Q: What is the target, and where is the site?

A: It is dTDP-4-dehydrorhamnose 3,5-epimerase, an enzyme of rhamnose synthesis. The site is mostly loops, with some strand and helix, and combines prolines with charged residues. The structures and binding effects discussed here are all computed, not measured.

Q: The target sequence is: MTVRPLPELPDVLQLRRRVFADDRGWFRELWRANEAAALGLPDAFVQDNVSFSRRGVLRGLHYQHPYGQGKLVTALVGRIYDVAVDLRRGSPTFGRWVGVELDAAEGTMLYLPPGFAHGFLALTDPAVVLYKCTDYYRPEADRTVAWNDPQLAIAWPLEGPPLLSPKDATAPCLGQLPPEALPDDDTAG

The starting minibinder is: SKDEELKIAIEMADYSAKKGNYKKAEIRAKRYLIAFKDEGFSKEAIKKIEKLLKVYSKKEKEASQ

Predicted complex (target, then binder):
Amino acid sequence: MTVRPLPELPDVLQLRRRVFADDRGWFRELWRANEAAALGLPDAFVQDNVSFSRRGVLRGLHYQHPYGQGKLVTALVGRIYDVAVDLRRGSPTFGRWVGVELDAAEGTMLYLPPGFAHGFLALTDPAVVLYKCTDYYRPEADRTVAWNDPQLAIAWPLEGPPLLSPKDATAPCLGQLPPEALPDDDTAG
Amino acid sequence: SKDEELKIAIEMADYSAKKGNYKKAEIRAKRYLIAFKDEGFSKEAIKKIEKLLKVYSKKEKEASQ
Repeated sequence: MTVRPLPELPDVLQLRRRVFADDRGWFRELWRANEAAALGLPDAFVQDNVSFSRRGVLRGLHYQHPYGQGKLVTALVGRIYDVAVDLRRGSPTFGRWVGVELDAAEGTMLYLPPGFAHGFLALTDPAVVLYKCTDYYRPEADRTVAWNDPQLAIAWPLEGPPLLSPKDATAPCLGQLPPEALPDDDTAG
Repeated sequence: SKDEELKIAIEMADYSAKKGNYKKAEIRAKRYLIAFKDEGFSKEAIKKIEKLLKVYSKKEKEASQ
């Protein structure tokens, strides 16, 4: 397994798992906890989520504050364009974003630390996404930032209007959020 | 470019160190060292990160005592 900081957002880590493929399909390990410490990844994930999306569905940009979640994201089926946004006030990379294509058959994964907003665009029908969380979902702390915020200017590879939930379609832009809705750049990782 | 990636990595690690968070600076330096070795960065770039890691590890050990 390889791990690389993304140059635009070096706290966001791209992982690649080895994939064993032949004409029957493919196999890869999803997660192996005994590698985590050596690679600077969290050693515990407490909640795993799975979603099914049709092509053109866009989900995000979601974060949790307080009780921020680190997220390890992968596609189980198909491909997604996965996006991370640094929302940590005072961070040298505050308001920067990165997008990475995650393909189920290529073993690509993305780790977002706490304080990042997450979203994705489904590039295939279906797109099945798993993400592992470092903390539990807390509905009172669940928050959304506009996917199309003009100041973020995320370059989604859209082929037409995205399919959005009402919540995601009406989310505030980053500049409309009060400071208490945003995480801080904590001194601990 | 690899030069720009190195610059950003140093800035992120040093930002933590300037705030006195040597544990976070150490974690960031370890991540960069692993990734840059795997991606074929120059020996000079690797050496820069190794020096920072040594400094941060020493300061973290002193701060935790």

How does round one go, with Asn21→Gly in a binder loop?

A: Predicted binding is essentially unchanged. Asn21 only grazes target Asp186, and glycine grazes Thr187. Binder Met12 loses its contact with target Pro10, at no evident cost.

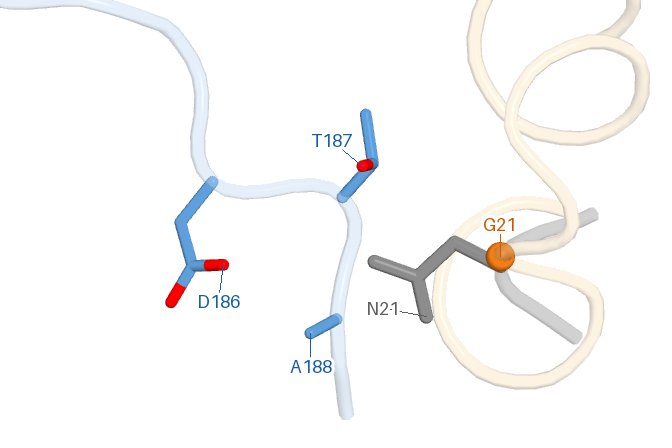
Asn21→Gly near target Asp186 and Thr187, with the old side chain gray, the new orange and target residues blue. These views use one predicted model apiece and draw its polar contacts as dashes; only those that persist from model to model count as bonds in the text.

Q: And Asn21→Asp?

A: It ranks about level with the start. Aspartate brushes target Asp186 as asparagine does, probably too lightly for the added charge to matter.

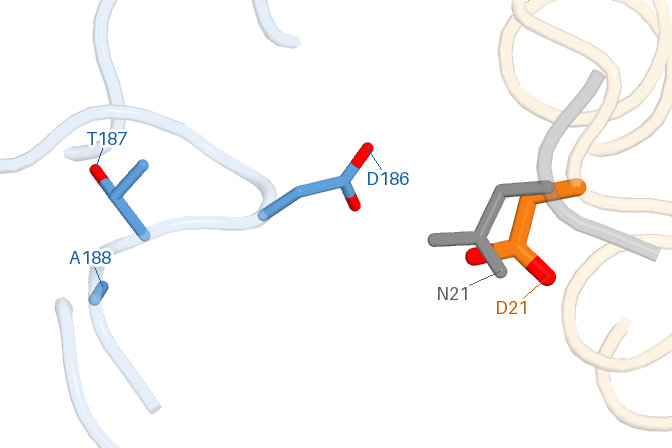
Asn21→Asp near target Asp186 and Thr187.

Q: What about Tyr32→Val, in the binder's second helix?

A: The model finds it about as likely to bind. Tyrosine rests against target Pro5 and Pro10, while the shorter valine makes no lasting contact, so that packing seems dispensable.

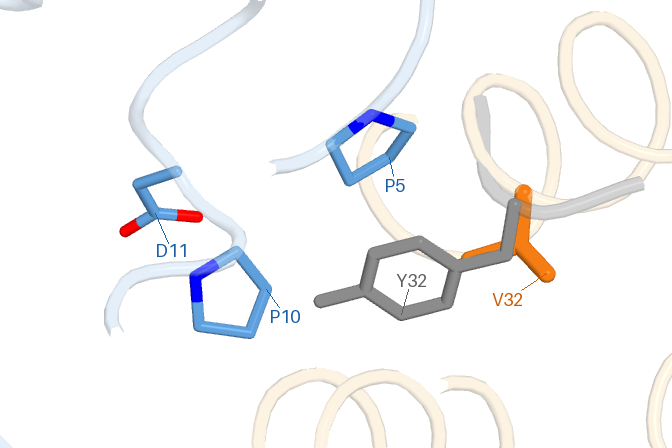
Tyr32→Val beside target Pro5 and Pro10.

Q: What does Met12→Ala do in the first helix?

A: It ranks lower, and no reliable bound arrangement emerges. Methionine lies against target Pro10 and Pro92, and alanine is probably too short to reach across these nonpolar rings.

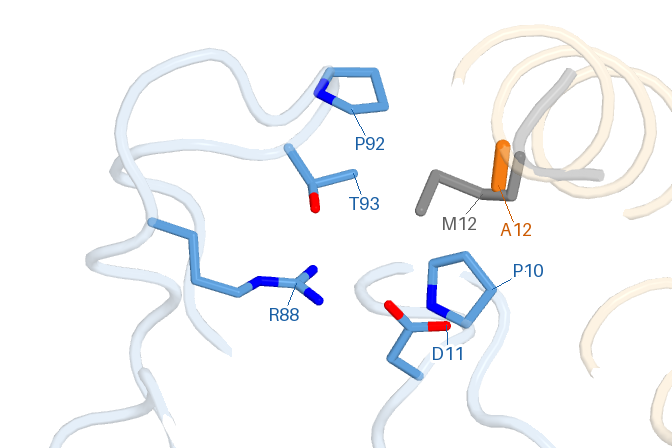
Met12→Ala near target Pro10 and Pro92.

Q: How does Tyr32→Leu fare?

A: Predicted binding hardly moves. Leucine gives up tyrosine's packing and just skims target Pro5, while binder Ala9 gains contact with Pro10 and binder Lys19 with Thr187. Again, the aromatic ring appears optional.

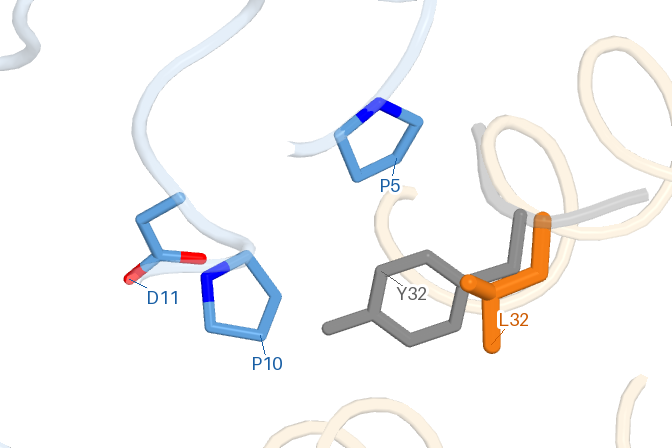
Tyr32→Leu beside target Pro5 and Pro10.

Q: And Ser64→Asn, in the third helix?

A: The ranking stays about the same. Neither polar side chain makes steady contact with the target.

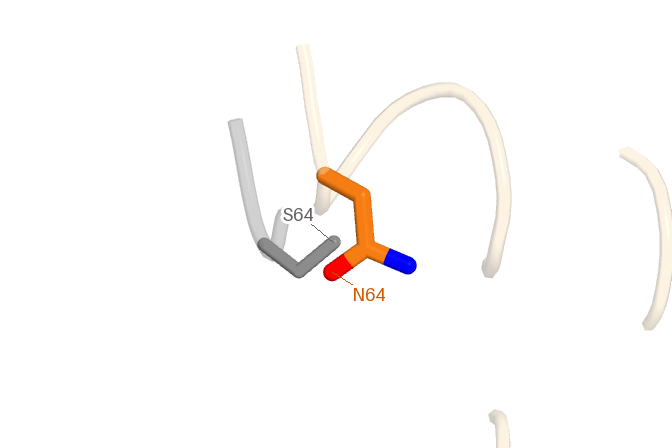
Ser64→Asn, with no target residue close enough to draw.

Q: The next round combines Glu5→Ala, Met12→Phe and Arg31→Ser. What happens?

A: The design is less likely to bind, by the model, and has no dependable placement. Originally, Glu5 forms a salt bridge with target Arg4 and touches Pro7, and Met12 meets two prolines. Arg31 lies against target Leu13 and Gly40, hydrogen-bonding to the Gly40 backbone. Alanine and serine sacrifice charge and reach, and phenylalanine is stiffer than methionine, but no single substitution can be blamed.

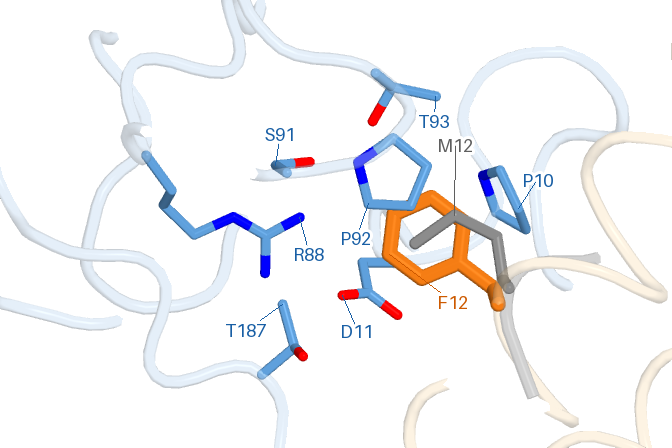
Met12→Phe near target Pro10, Pro92 and Thr93.

Q: What comes of Tyr15→Asn, in the first helix?

A: Predicted binding is about unchanged. Like tyrosine, asparagine hydrogen-bonds to target Asp185 and the Gly90 backbone and sits against Pro92. A smaller polar group can apparently do the same job.

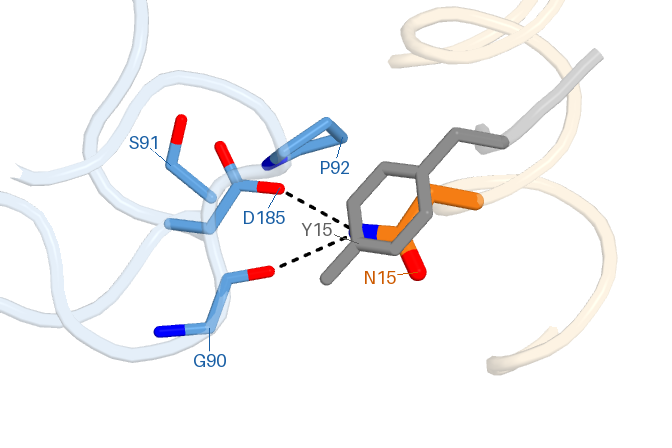
Tyr15→Asn beside target Gly90, Pro92 and Asp185.

Q: What about Lys24→Arg, Arg28→Gly and Asp38→Glu together, all in the second helix?

A: The combination is computed to be unfavorable, leaving the binder's position uncertain. In the start, Lys24 pairs with target Asp185 and Arg28 with target Asp11, both close to the like-charged Arg88, while Asp38 scarcely reaches target Thr2. Glycine removes a salt-bridging side chain and may loosen the helix, though its share of the loss is unknown.

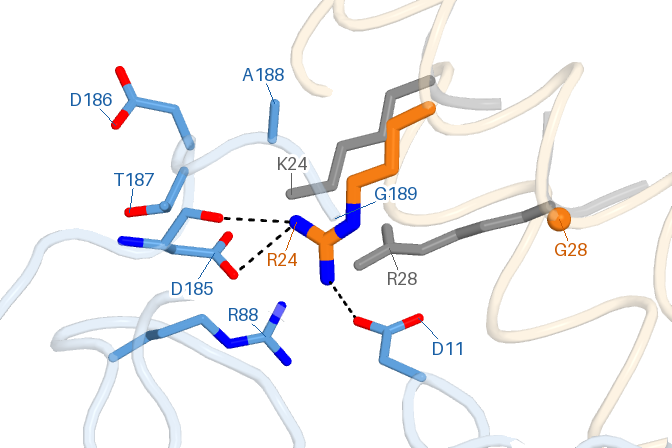
Lys24→Arg and Arg28→Gly near target Asp11, Arg88 and Asp185.

Q: And Arg31→Phe alone?

A: Predicted binding is reduced, with no convincing complex. Arginine offers a flexible stalk to target Leu13 and a hydrogen-bond donor to the Gly40 backbone. Phenylalanine is greasy but cannot donate that bond, which may explain the drop.

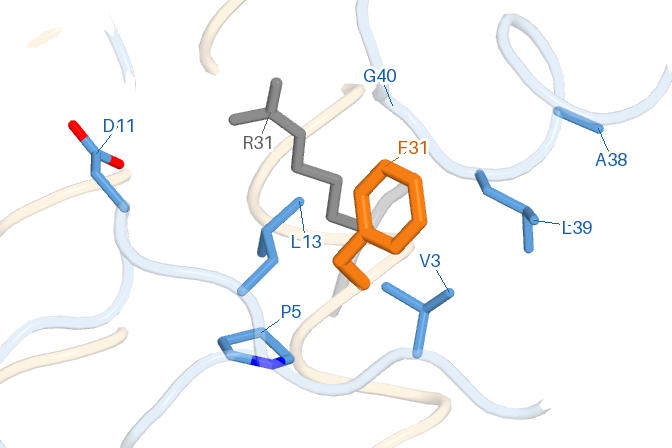
Arg31→Phe near target Leu13, Leu39 and Gly40.

Q: How does Ala35→Glu do, one helical turn along?

A: It ranks lower, and the model cannot place the binder with confidence. Alanine nestles against target Arg4 and Pro5. Although glutamate could in principle pair with arginine, its charge may be poorly suited to close packing against the proline.

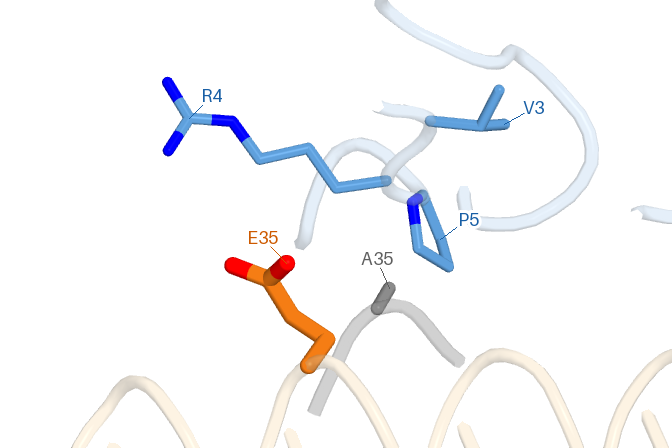
Ala35→Glu beside target Arg4 and Pro5.

Q: What does Tyr15→Trp do?

A: Predicted binding is greatly improved, making this the best design so far. Tryptophan loses tyrosine's hydrogen bond to target Asp185 but keeps the one to the Gly90 backbone, and spreads over Arg88, Gly90, Ser91, Pro92, Asp185 and Asp186. Its broad ring plausibly covers these loops more fully while still supplying a donor. Binder Met12 trades target Pro10 for Asp11 and Thr93, and binder Arg31 picks up Pro5.

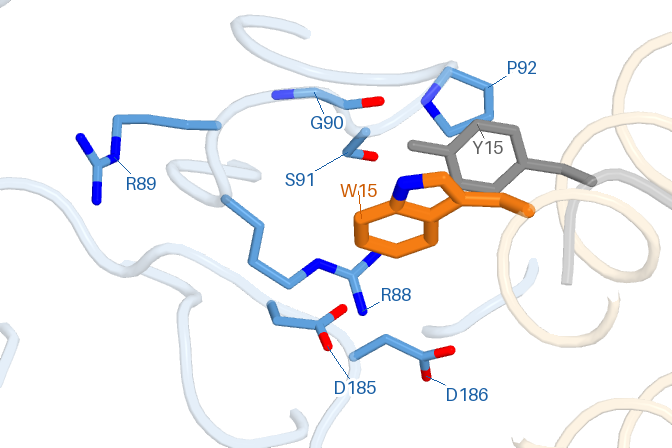
Tyr15→Trp among target Arg88, Gly90, Pro92 and Asp186.

Q: With Trp15 kept, what about Ile8→Arg in the first helix?

A: It ranks higher and is carried forward. Isoleucine packs only against target Pro10. Arginine keeps that contact, extends to Glu8 and Thr93, and hydrogen-bonds to the Pro7 backbone. These gains seem to outweigh its closeness to the positive target Arg96 and the loss of binder Trp15's contact with Asp185.

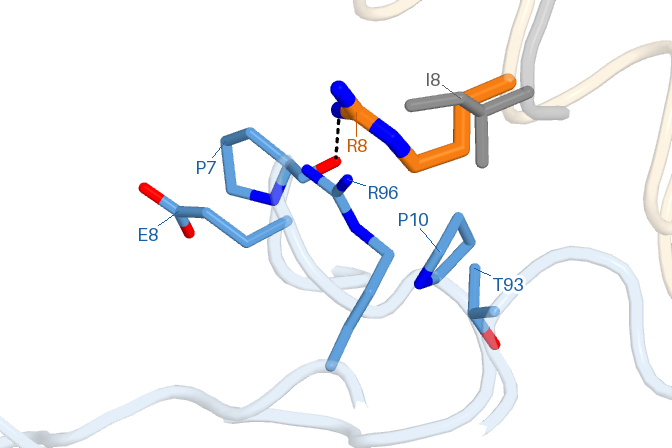
Ile8→Arg near target Pro7, Glu8, Pro10 and Arg96.

Q: On that design, what follows from Ala9→Phe, Arg28→Lys and Ala35→Tyr?

A: The model rates it more likely to bind, so all three stay. In the first helix, Ala9 only brushes target Pro10, whereas phenylalanine lies against Pro5, Pro7 and Pro10. Lys28 keeps the salt bridges that arginine now makes with target Asp11 and Asp186, without the close approach to Arg88. Tyr35 contacts target Arg4 as well as Pro5, where alanine by this stage meets only Pro5. Aromatic faces generally suit proline rings, but the credit cannot be divided among these substitutions.

Elsewhere, binder Met12 regains Pro10, and binder Arg31 moves its backbone hydrogen bond from Gly40 to Leu39. Binder Glu5 loses its salt bridge with target Arg4, and binder Glu39 its packing there.

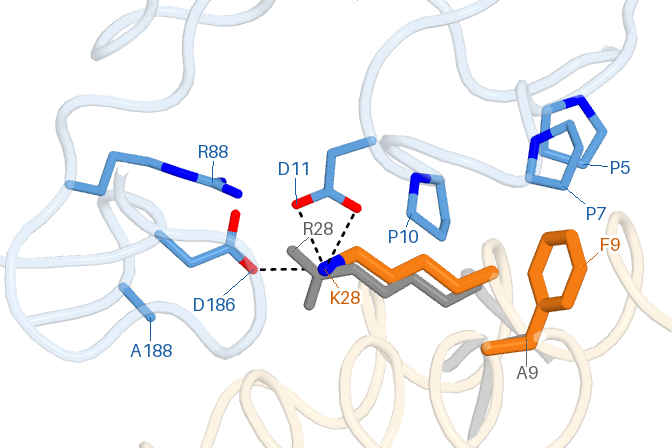
Arg28→Lys and Ala9→Phe near target Pro5, Pro7, Pro10, Asp11 and Asp186.

Q: And adding Ser16→Glu, in the first helix?

A: It ranks about level with the best design so far, so serine stays. Serine hydrogen-bonds to target Asp186, while glutamate loses that bond and brings negative charge near target Asp11. Binder Met12 also loses Asp11 and Thr93, and binder Trp15 loses Asp186. The contacts do not explain why this costs so little.

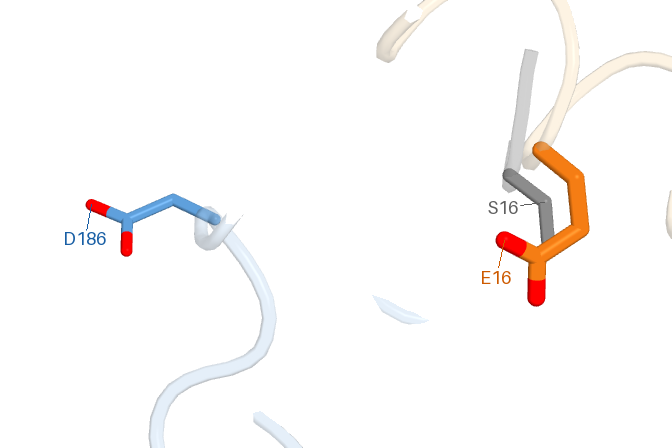
Ser16→Glu beside target Asp186.

Q: Which design is best overall?

A: The one carrying Ile8→Arg, Ala9→Phe, Tyr15→Trp, Arg28→Lys and Ala35→Tyr. It ranks far higher than the start, with a confidently predicted interface.

Its sequence is: SKDEELKRFIEMADWSAKKGNYKKAEIKAKRYLIYFKDEGFSKEAIKKIEKLLKVYSKKEKEASQ

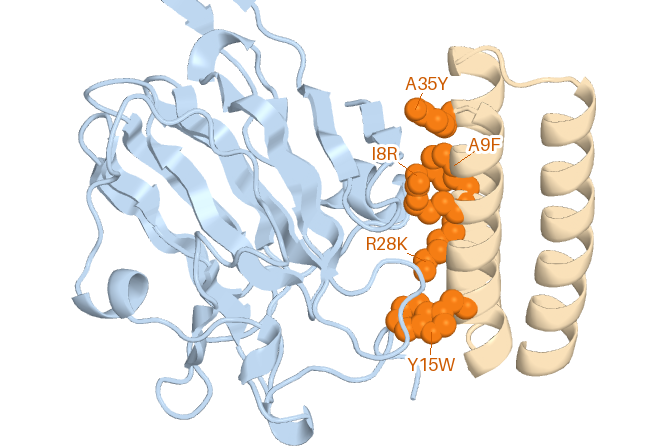
The final complex, with the target pale blue, the binder pale orange and the substituted side chains as orange spheres.

Q: What does this target want from a binder?

A: The predictions favor broad coverage of its proline-bearing loops, together with hydrogen bonds to its backbone. The clearest preferences are tryptophan at binder position 15, against target Gly90 and Pro92, and arginine at 8, reaching the Pro7 backbone. They also favor keeping a long nonpolar methionine at 12, across target Pro10 and Pro92, and arginine at 31, packing on Leu13 and bonding to nearby backbone.

Aromatic rings at binder positions 9 and 35, against target Pro5, and lysine at 28, facing Asp11 and Asp186, are supported only as a group. Binder positions 16, 21, 32 and 64 tolerate the substitutions tried. The model argues against alanine at 12, phenylalanine at 31 and glutamate at 35 and, less directly, against stripping away the long positive side chain at 28.